Nanobody substitutions and predicted binding to a baseplate assembly protein

The target is a baseplate assembly protein: MKQGTDAQSGKTLGGLAYLRQRFNDVINTPLGALVGARDFGSRLHELVDRNIDPGFEMQCYIRLAEAVASPANGLDDFILREMRAKPSGDGNVLIDLRGDWRFGDAPIHLEGLTLYARH

The starting nanobody, numbered sequentially rather than by an antibody scheme: EVQLVESGGGLVQPGGSLRLSCAASGFTFSDYSMSWVRQAPGKGLEWVATIYADDGRTDYVDSVKGRFTISRDNAKKSLYLQMNSLRAEDTAVYYCAAFLYYKGRLEVLLNYRGQGTLVTVSS

The two are predicted to dock like this:
């Protein structure tokens, strides 16, 4: 089971809480933005400020599936099944995921992931 | 069980044609909009085309406009992609996907970890 450090508290973070933190980091890190770790992140930033319609959500899903499959992102404990993307009214995109987690017996929901419009 | 099974790929020369098929089962096919998505070797996933359930409108990525035609047959629960004037850059594994809005949620069915159907365009 993967573990890491909670960015806010500094304490050990594991399980679904760590999976959520890893997803938020990947969603909001543009590919190539980290020196020395250029394969880490996603292409989701390309969709910021676009109108959300069914075409947008398919393009969002594709970029997320690509990111989940990339070994550099360390999301190999999760299999993406379904996604919802919707506007938050402030330019951000709210992302909810459903999928299979290696350490669980039933599909899980990761709700409230946020793609930030800036920075 | 929801299934999407792609077929019709193969080896063709540049300028050739192929027709891809996607057989769907386990859901109400006519309610879902359908898309084709492809992945070139060593590359990320790329959206190719969509046909919408509600009005049958189609949309394509610019690189395939005028060469590819998406279509569907609701009675056969099948999606098609007619690919003409194929180019080397069209070489990829092709997947079909289904999506619809239900209670404000866009639900997507895409088994990108499945086999897909391989299209190879080479001399």

Every structure and binding outcome described here is a computed prediction, not a measurement.

1. Tyr52Phe, in the binder's CDR2, is evaluated against the starting design, and the predicted effect on binding is unfavorable. Tyr52 only grazes Pro54 in a target loop, yet without its hydroxyl the nanobody cannot be placed reliably on the target. So light a contact does not explain the loss. The starting sequence remains the working design.

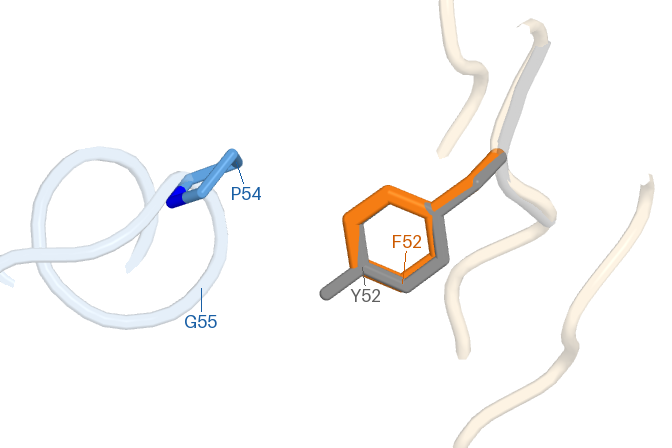
Tyr52Phe is laid onto the earlier pose near target Pro54 and Gly55, with the old side chain gray, the new one orange and target residues blue. Here and below, any dashes link polar atoms that lie close in one sampled model; a bond that most other predictions lack is treated as absent in the text.

2. Predicted affinity after Leu106Lys, in CDR3, is reduced. Leu106 rests against Glu57 in a target helix, while the lysine variant has no dependable pose. A nearby glutamate might seem to invite a positive charge, but the result suggests that this position depends more on nonpolar packing. Leucine stays.

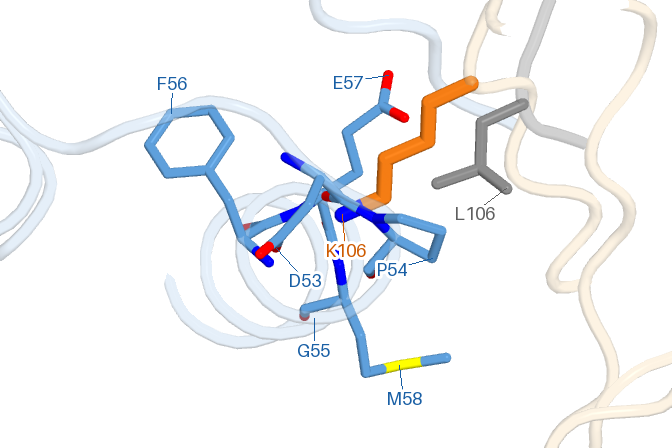
Leu106Lys is overlaid on the earlier pose beside the target stretch from Asp53 to Met58.

3. Leu106Tyr with Leu110Met, both in CDR3, is expected to impair binding. In the working design these leucines lie against target Glu57 and Tyr61, respectively, and after the substitutions the binding arrangement is uncertain. Tyrosine may be too bulky at position 106, but its effect cannot be separated from that of the methionine. Neither is kept.

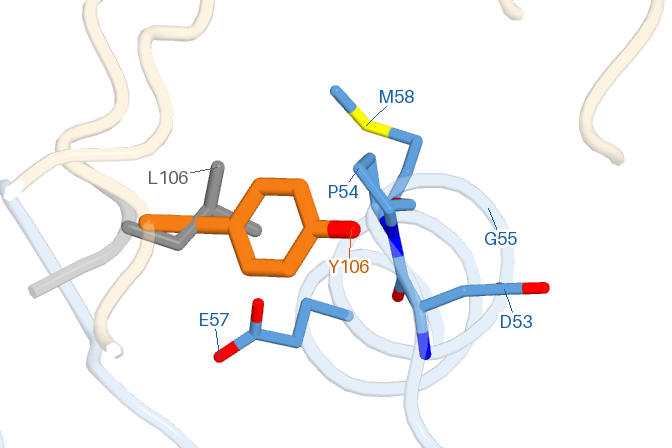
Leu106Tyr is superimposed on the earlier pose near target Pro54, Glu57 and Met58.

4. Arg105Phe and Glu107Gly are evaluated together in CDR3, and the prediction is strongly favorable. Both old side chains sit near like charges: binder Arg105 beside target Arg84 and Arg98, and binder Glu107 beside target Glu82. Phe105 instead spreads across the target's strand residues Glu82, Met83, Arg84, Asp96 and Arg98, while Gly107 just brushes target Arg81 and Glu82. Relief of repulsion and broader packing probably both help, though this round cannot divide the credit. Elsewhere, binder Leu45 gains a backbone hydrogen bond to target Glu66, and binder Trp47 and Asp59 settle against target Met58 and Pro54, respectively. Binder Leu110 loses its packing with target Tyr61. Both substitutions enter the working design.

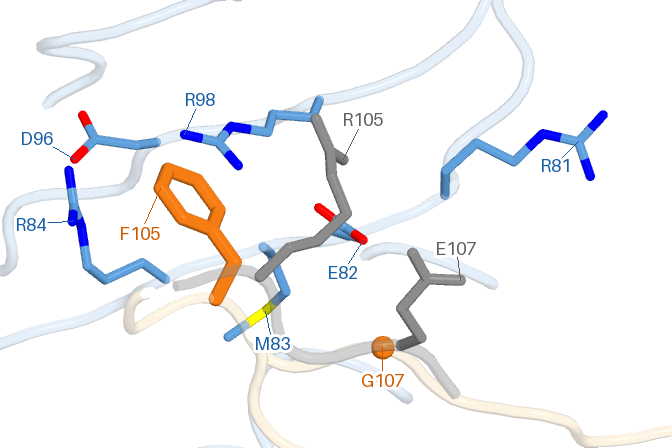
Arg105Phe and Glu107Gly appear near target Glu82, Arg84 and Arg98, with the old binder laid onto the new pose.

5. Modelled affinity after Leu106Trp and Tyr112Ala, both in CDR3, is sharply reduced. Binder Leu106 now contacts target Glu57 and Met83 and shares a backbone-to-backbone hydrogen bond with the latter. Binder Tyr112 lightly touches target Ala65 and Ala69. The variant cannot be positioned with confidence. A large indole could disturb the backbone pairing, although losing the tyrosine ring may also matter. The working design is unchanged.

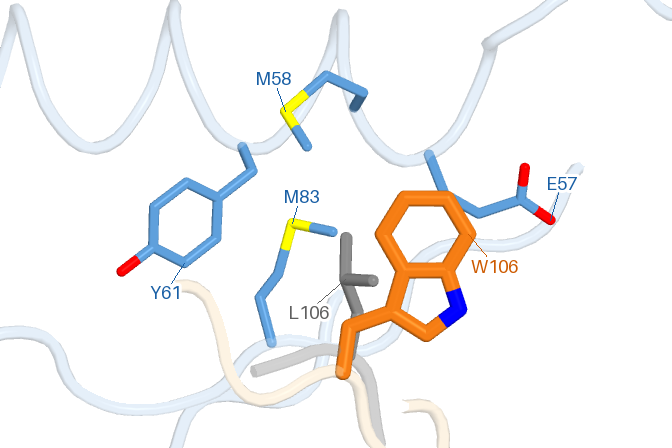
Leu106Trp is shown with target Glu57, Met58, Tyr61 and Met83.

6. Lys103Asp, in CDR3, is predicted to improve binding. The lysine makes only glancing contact with target Arg84, whereas the aspartate forms a salt bridge with target Arg98. Matching the charge of this arginine pair is the likely benefit. The gain comes even though binder Tyr101 and Leu106 lose their packing against target Glu57 and Met83, respectively. Asp103 is carried forward.

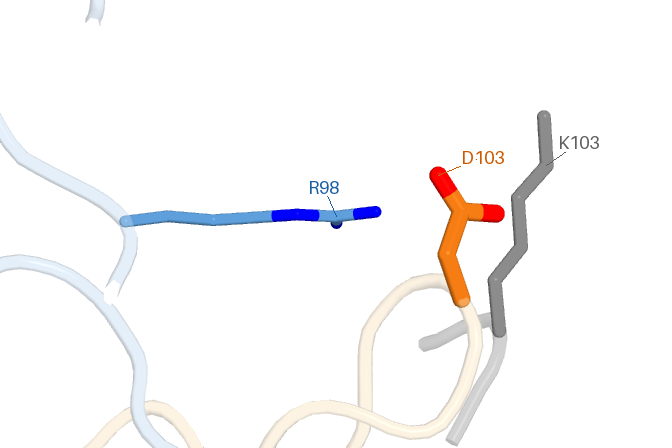
Lys103Asp is shown beside target Arg98.

7. Asp59Leu in CDR2 and Phe105Lys in CDR3 are evaluated together, and the computed verdict is strongly unfavorable. Before the change, Asp59 lies against target Pro54 and Phe105 covers the strand surface. Afterward, no reliable complex emerges. Lysine plausibly restores repulsion with target Arg84 and Arg98, but Leu59 could share the blame. Both are set aside.

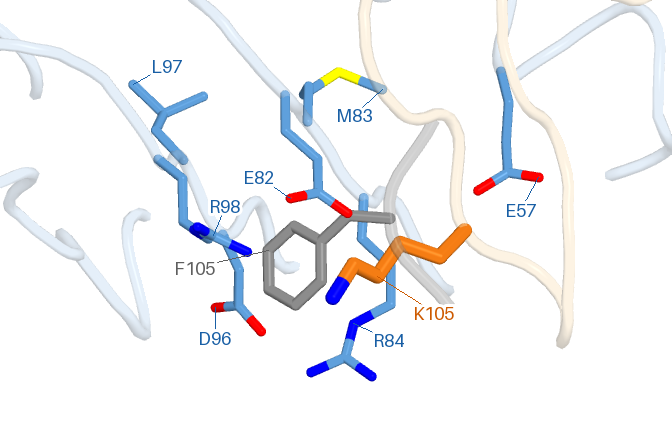
Phe105Lys is shown among target residues including Glu82, Arg84, Asp96 and Arg98.

8. Predicted affinity after Phe105Asp is greatly reduced. The ring that covers the target strands is gone, and the variant has no trustworthy pose. Although an acid suits binder position 103, position 105 faces target Glu82 and Asp96 as well as the arginines. A short carboxylate probably sacrifices packing while meeting repulsion of its own. Phe105 stays.

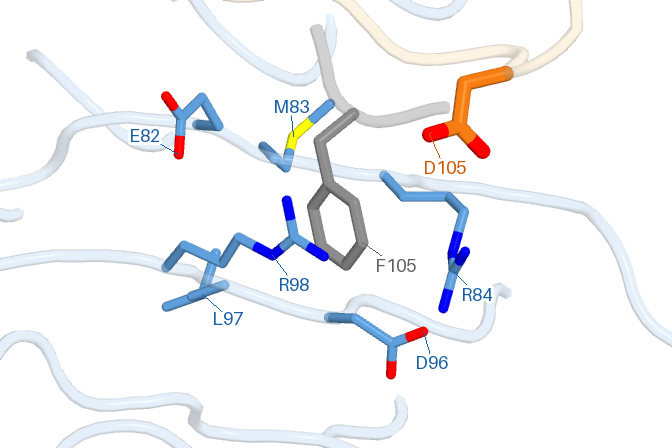
Phe105Asp is laid onto the earlier pose near target Glu82, Arg84, Asp96 and Arg98.

9. Phe105Leu probably impairs binding, according to the model. Leucine keeps the contacts with target Glu82, Met83, Arg84 and Arg98 but no longer reaches Asp96. The penalty is milder than with aspartate, which suggests that nonpolar character helps and that a broad, flat ring covers this surface more fully. The working design retains phenylalanine.

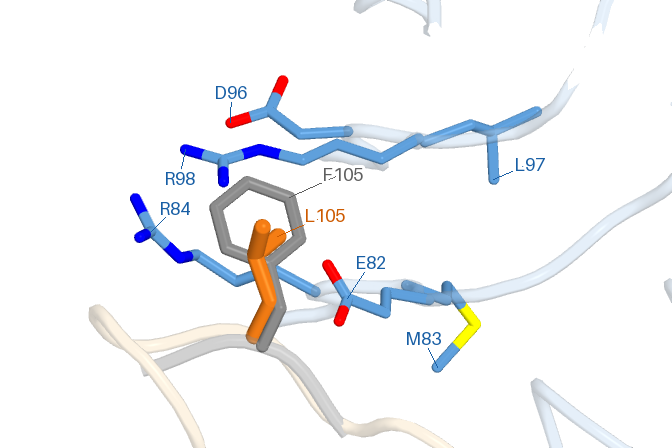
Phe105Leu is shown with target Glu82 to Arg84 and Asp96 to Arg98.

10. Gly107Arg is evaluated in CDR3, and the predicted effect is favorable. Glycine hardly reaches target Arg81 and Glu82, whereas arginine lies along Glu82 and forms a salt bridge with it. Binder Tyr101 and Leu106 also regain their packing against target Glu57 and Met83. Charge complementarity is the likely explanation, since a position that began with a like charge now carries an opposite one. Arg107 joins the working design.

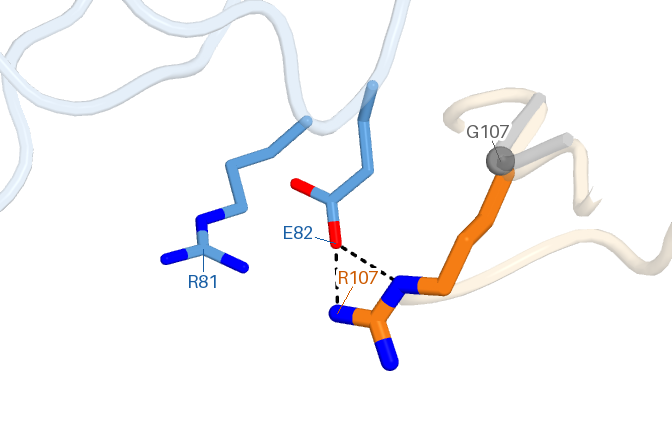
Gly107Arg is shown next to target Arg81 and Glu82.

11. Computed affinity after Phe105Tyr is essentially unchanged. Tyrosine covers the same strand residues as phenylalanine and adds hydrogen bonds to target Arg84 and Glu111. The ring appears to do most of the work, perhaps because the new bonds only repay the cost of removing water from the polar groups. Phe105 is retained.

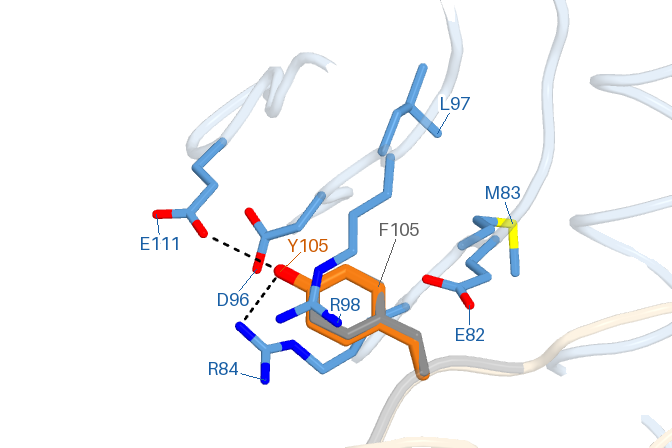
Phe105Tyr is shown with target residues including Glu82, Arg84, Arg98 and Glu111.

12. Tyr52Trp, in CDR2, is expected to make little difference to binding. Either ring merely skims target Pro54. In the framework, binder Glu46 gains salt bridges to target Arg43 and Arg63 but also approaches the target's own Glu46. The contacts leave unexplained why tryptophan is tolerated here when phenylalanine is not. Tyr52 stays.

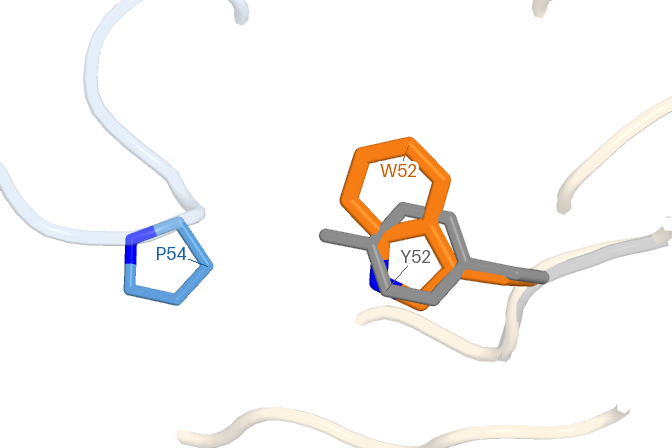
Tyr52Trp is shown beside target Pro54.

13. Asp59Ser is evaluated in CDR2, and the prediction is neutral. Serine rests against target Pro54 as aspartate does, so that contact seems not to need a negative charge. Binder Tyr101 loses its packing with target Glu57 at no evident cost. The working design keeps Asp59.

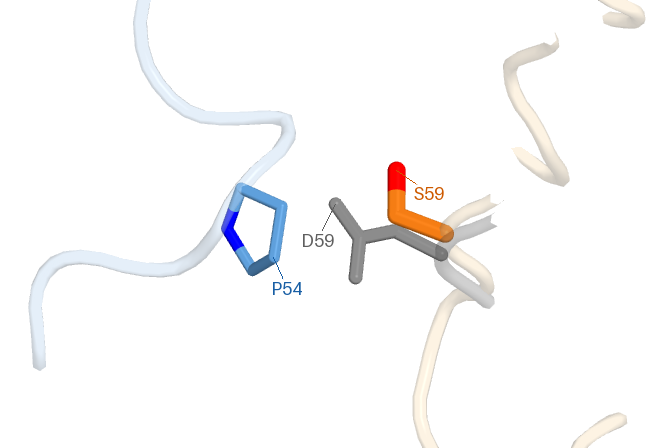
Asp59Ser is shown next to target Pro54.

14. Predicted affinity after Phe99Tyr and Gly104Gln, both in CDR3, is much reduced. Residue 99 still meets target Met58 and residue 104 still grazes target Arg84, while binder Leu106 loses its packing with target Met83. These small changes do not account for so large a drop. Burying a hydroxyl or losing glycine's backbone freedom could be costly, but neither is tested alone. The pair is not adopted.

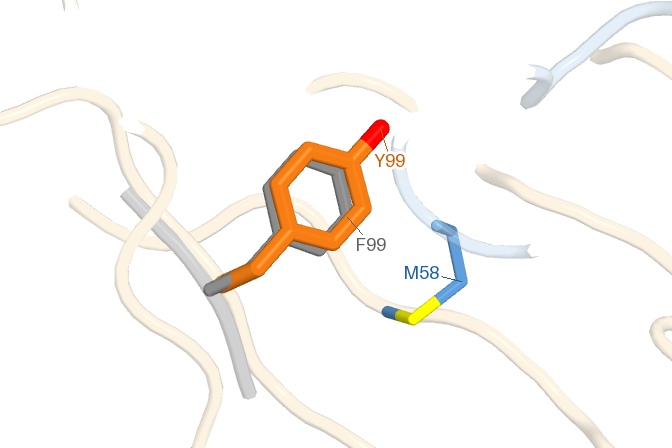
Phe99Tyr is shown with target Met58.

15. Val108Tyr, in CDR3, is predicted to impair binding severely. Both side chains sit against Met58 and Tyr61 on the target helix. Binder Tyr102 gains contact with target Glu82, while binder Tyr101 and Leu106 lose their packing with target Glu57 and Met83. The same losses accompany a gain in round 6, so they cannot be the whole explanation. The ring may be too large for a space that fits valine, and Val108 stays.

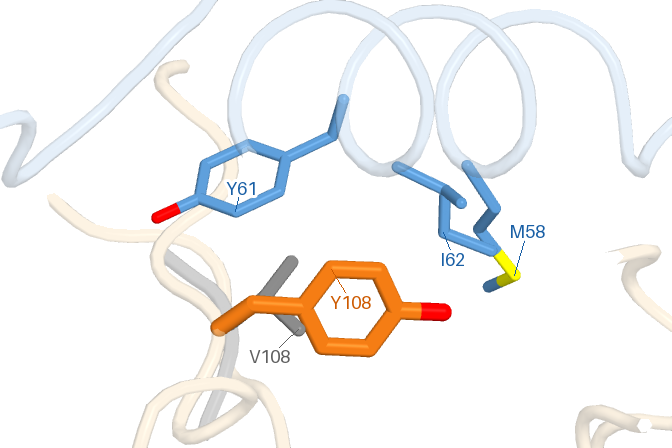
Val108Tyr is shown beside target Met58, Tyr61 and Ile62.

The highest-ranked variant is the working design from round 10, carrying Lys103Asp, Arg105Phe and Glu107Arg relative to the start. It is predicted to bind far better than the starting nanobody, and its interface is modelled with confidence.

Its sequence is: EVQLVESGGGLVQPGGSLRLSCAASGFTFSDYSMSWVRQAPGKGLEWVATIYADDGRTDYVDSVKGRFTISRDNAKKSLYLQMNSLRAEDTAVYYCAAFLYYDGFLRVLLNYRGQGTLVTVSS

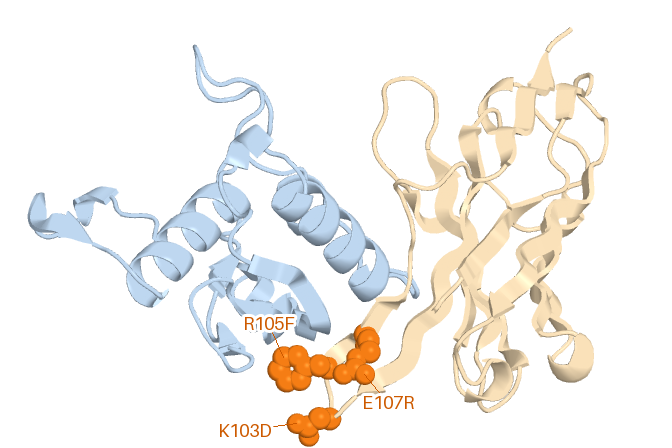
The whole final complex is shown with the target pale blue, the binder pale orange and the side chains that differ from the start as orange spheres.

Against this target, the predictions favor a CDR3 that matches the strand surface residue by residue. They favor an acid at binder position 103 to pair with target Arg98, an aromatic ring at 105 to cover the strands, and arginine at 107 to pair with target Glu82. Leucine is preferred at 106, where it touches the helix and bonds through its backbone to target Met83.

Along the target helix, the modelled interface is largely nonpolar. Binder Phe99 and Val108 meet target Met58, and the framework contributes Val37 and Leu45 against target Ile62 and Trp47 against target Met58. Binder Tyr101 adds a hydrogen bond to target Glu57. Tyr101 and the framework residues are never varied, so their importance is inferred from contacts alone. CDR2 tolerates tryptophan at 52 and serine at 59 without predicted benefit.

The predictions disfavor a charged or smaller side chain at 105, lysine at 106, a bulky ring at 108 and phenylalanine at 52. Paired substitutions give less certain warnings against an acid at 107, large aromatics at 106, and changing Phe99 and Gly104 together.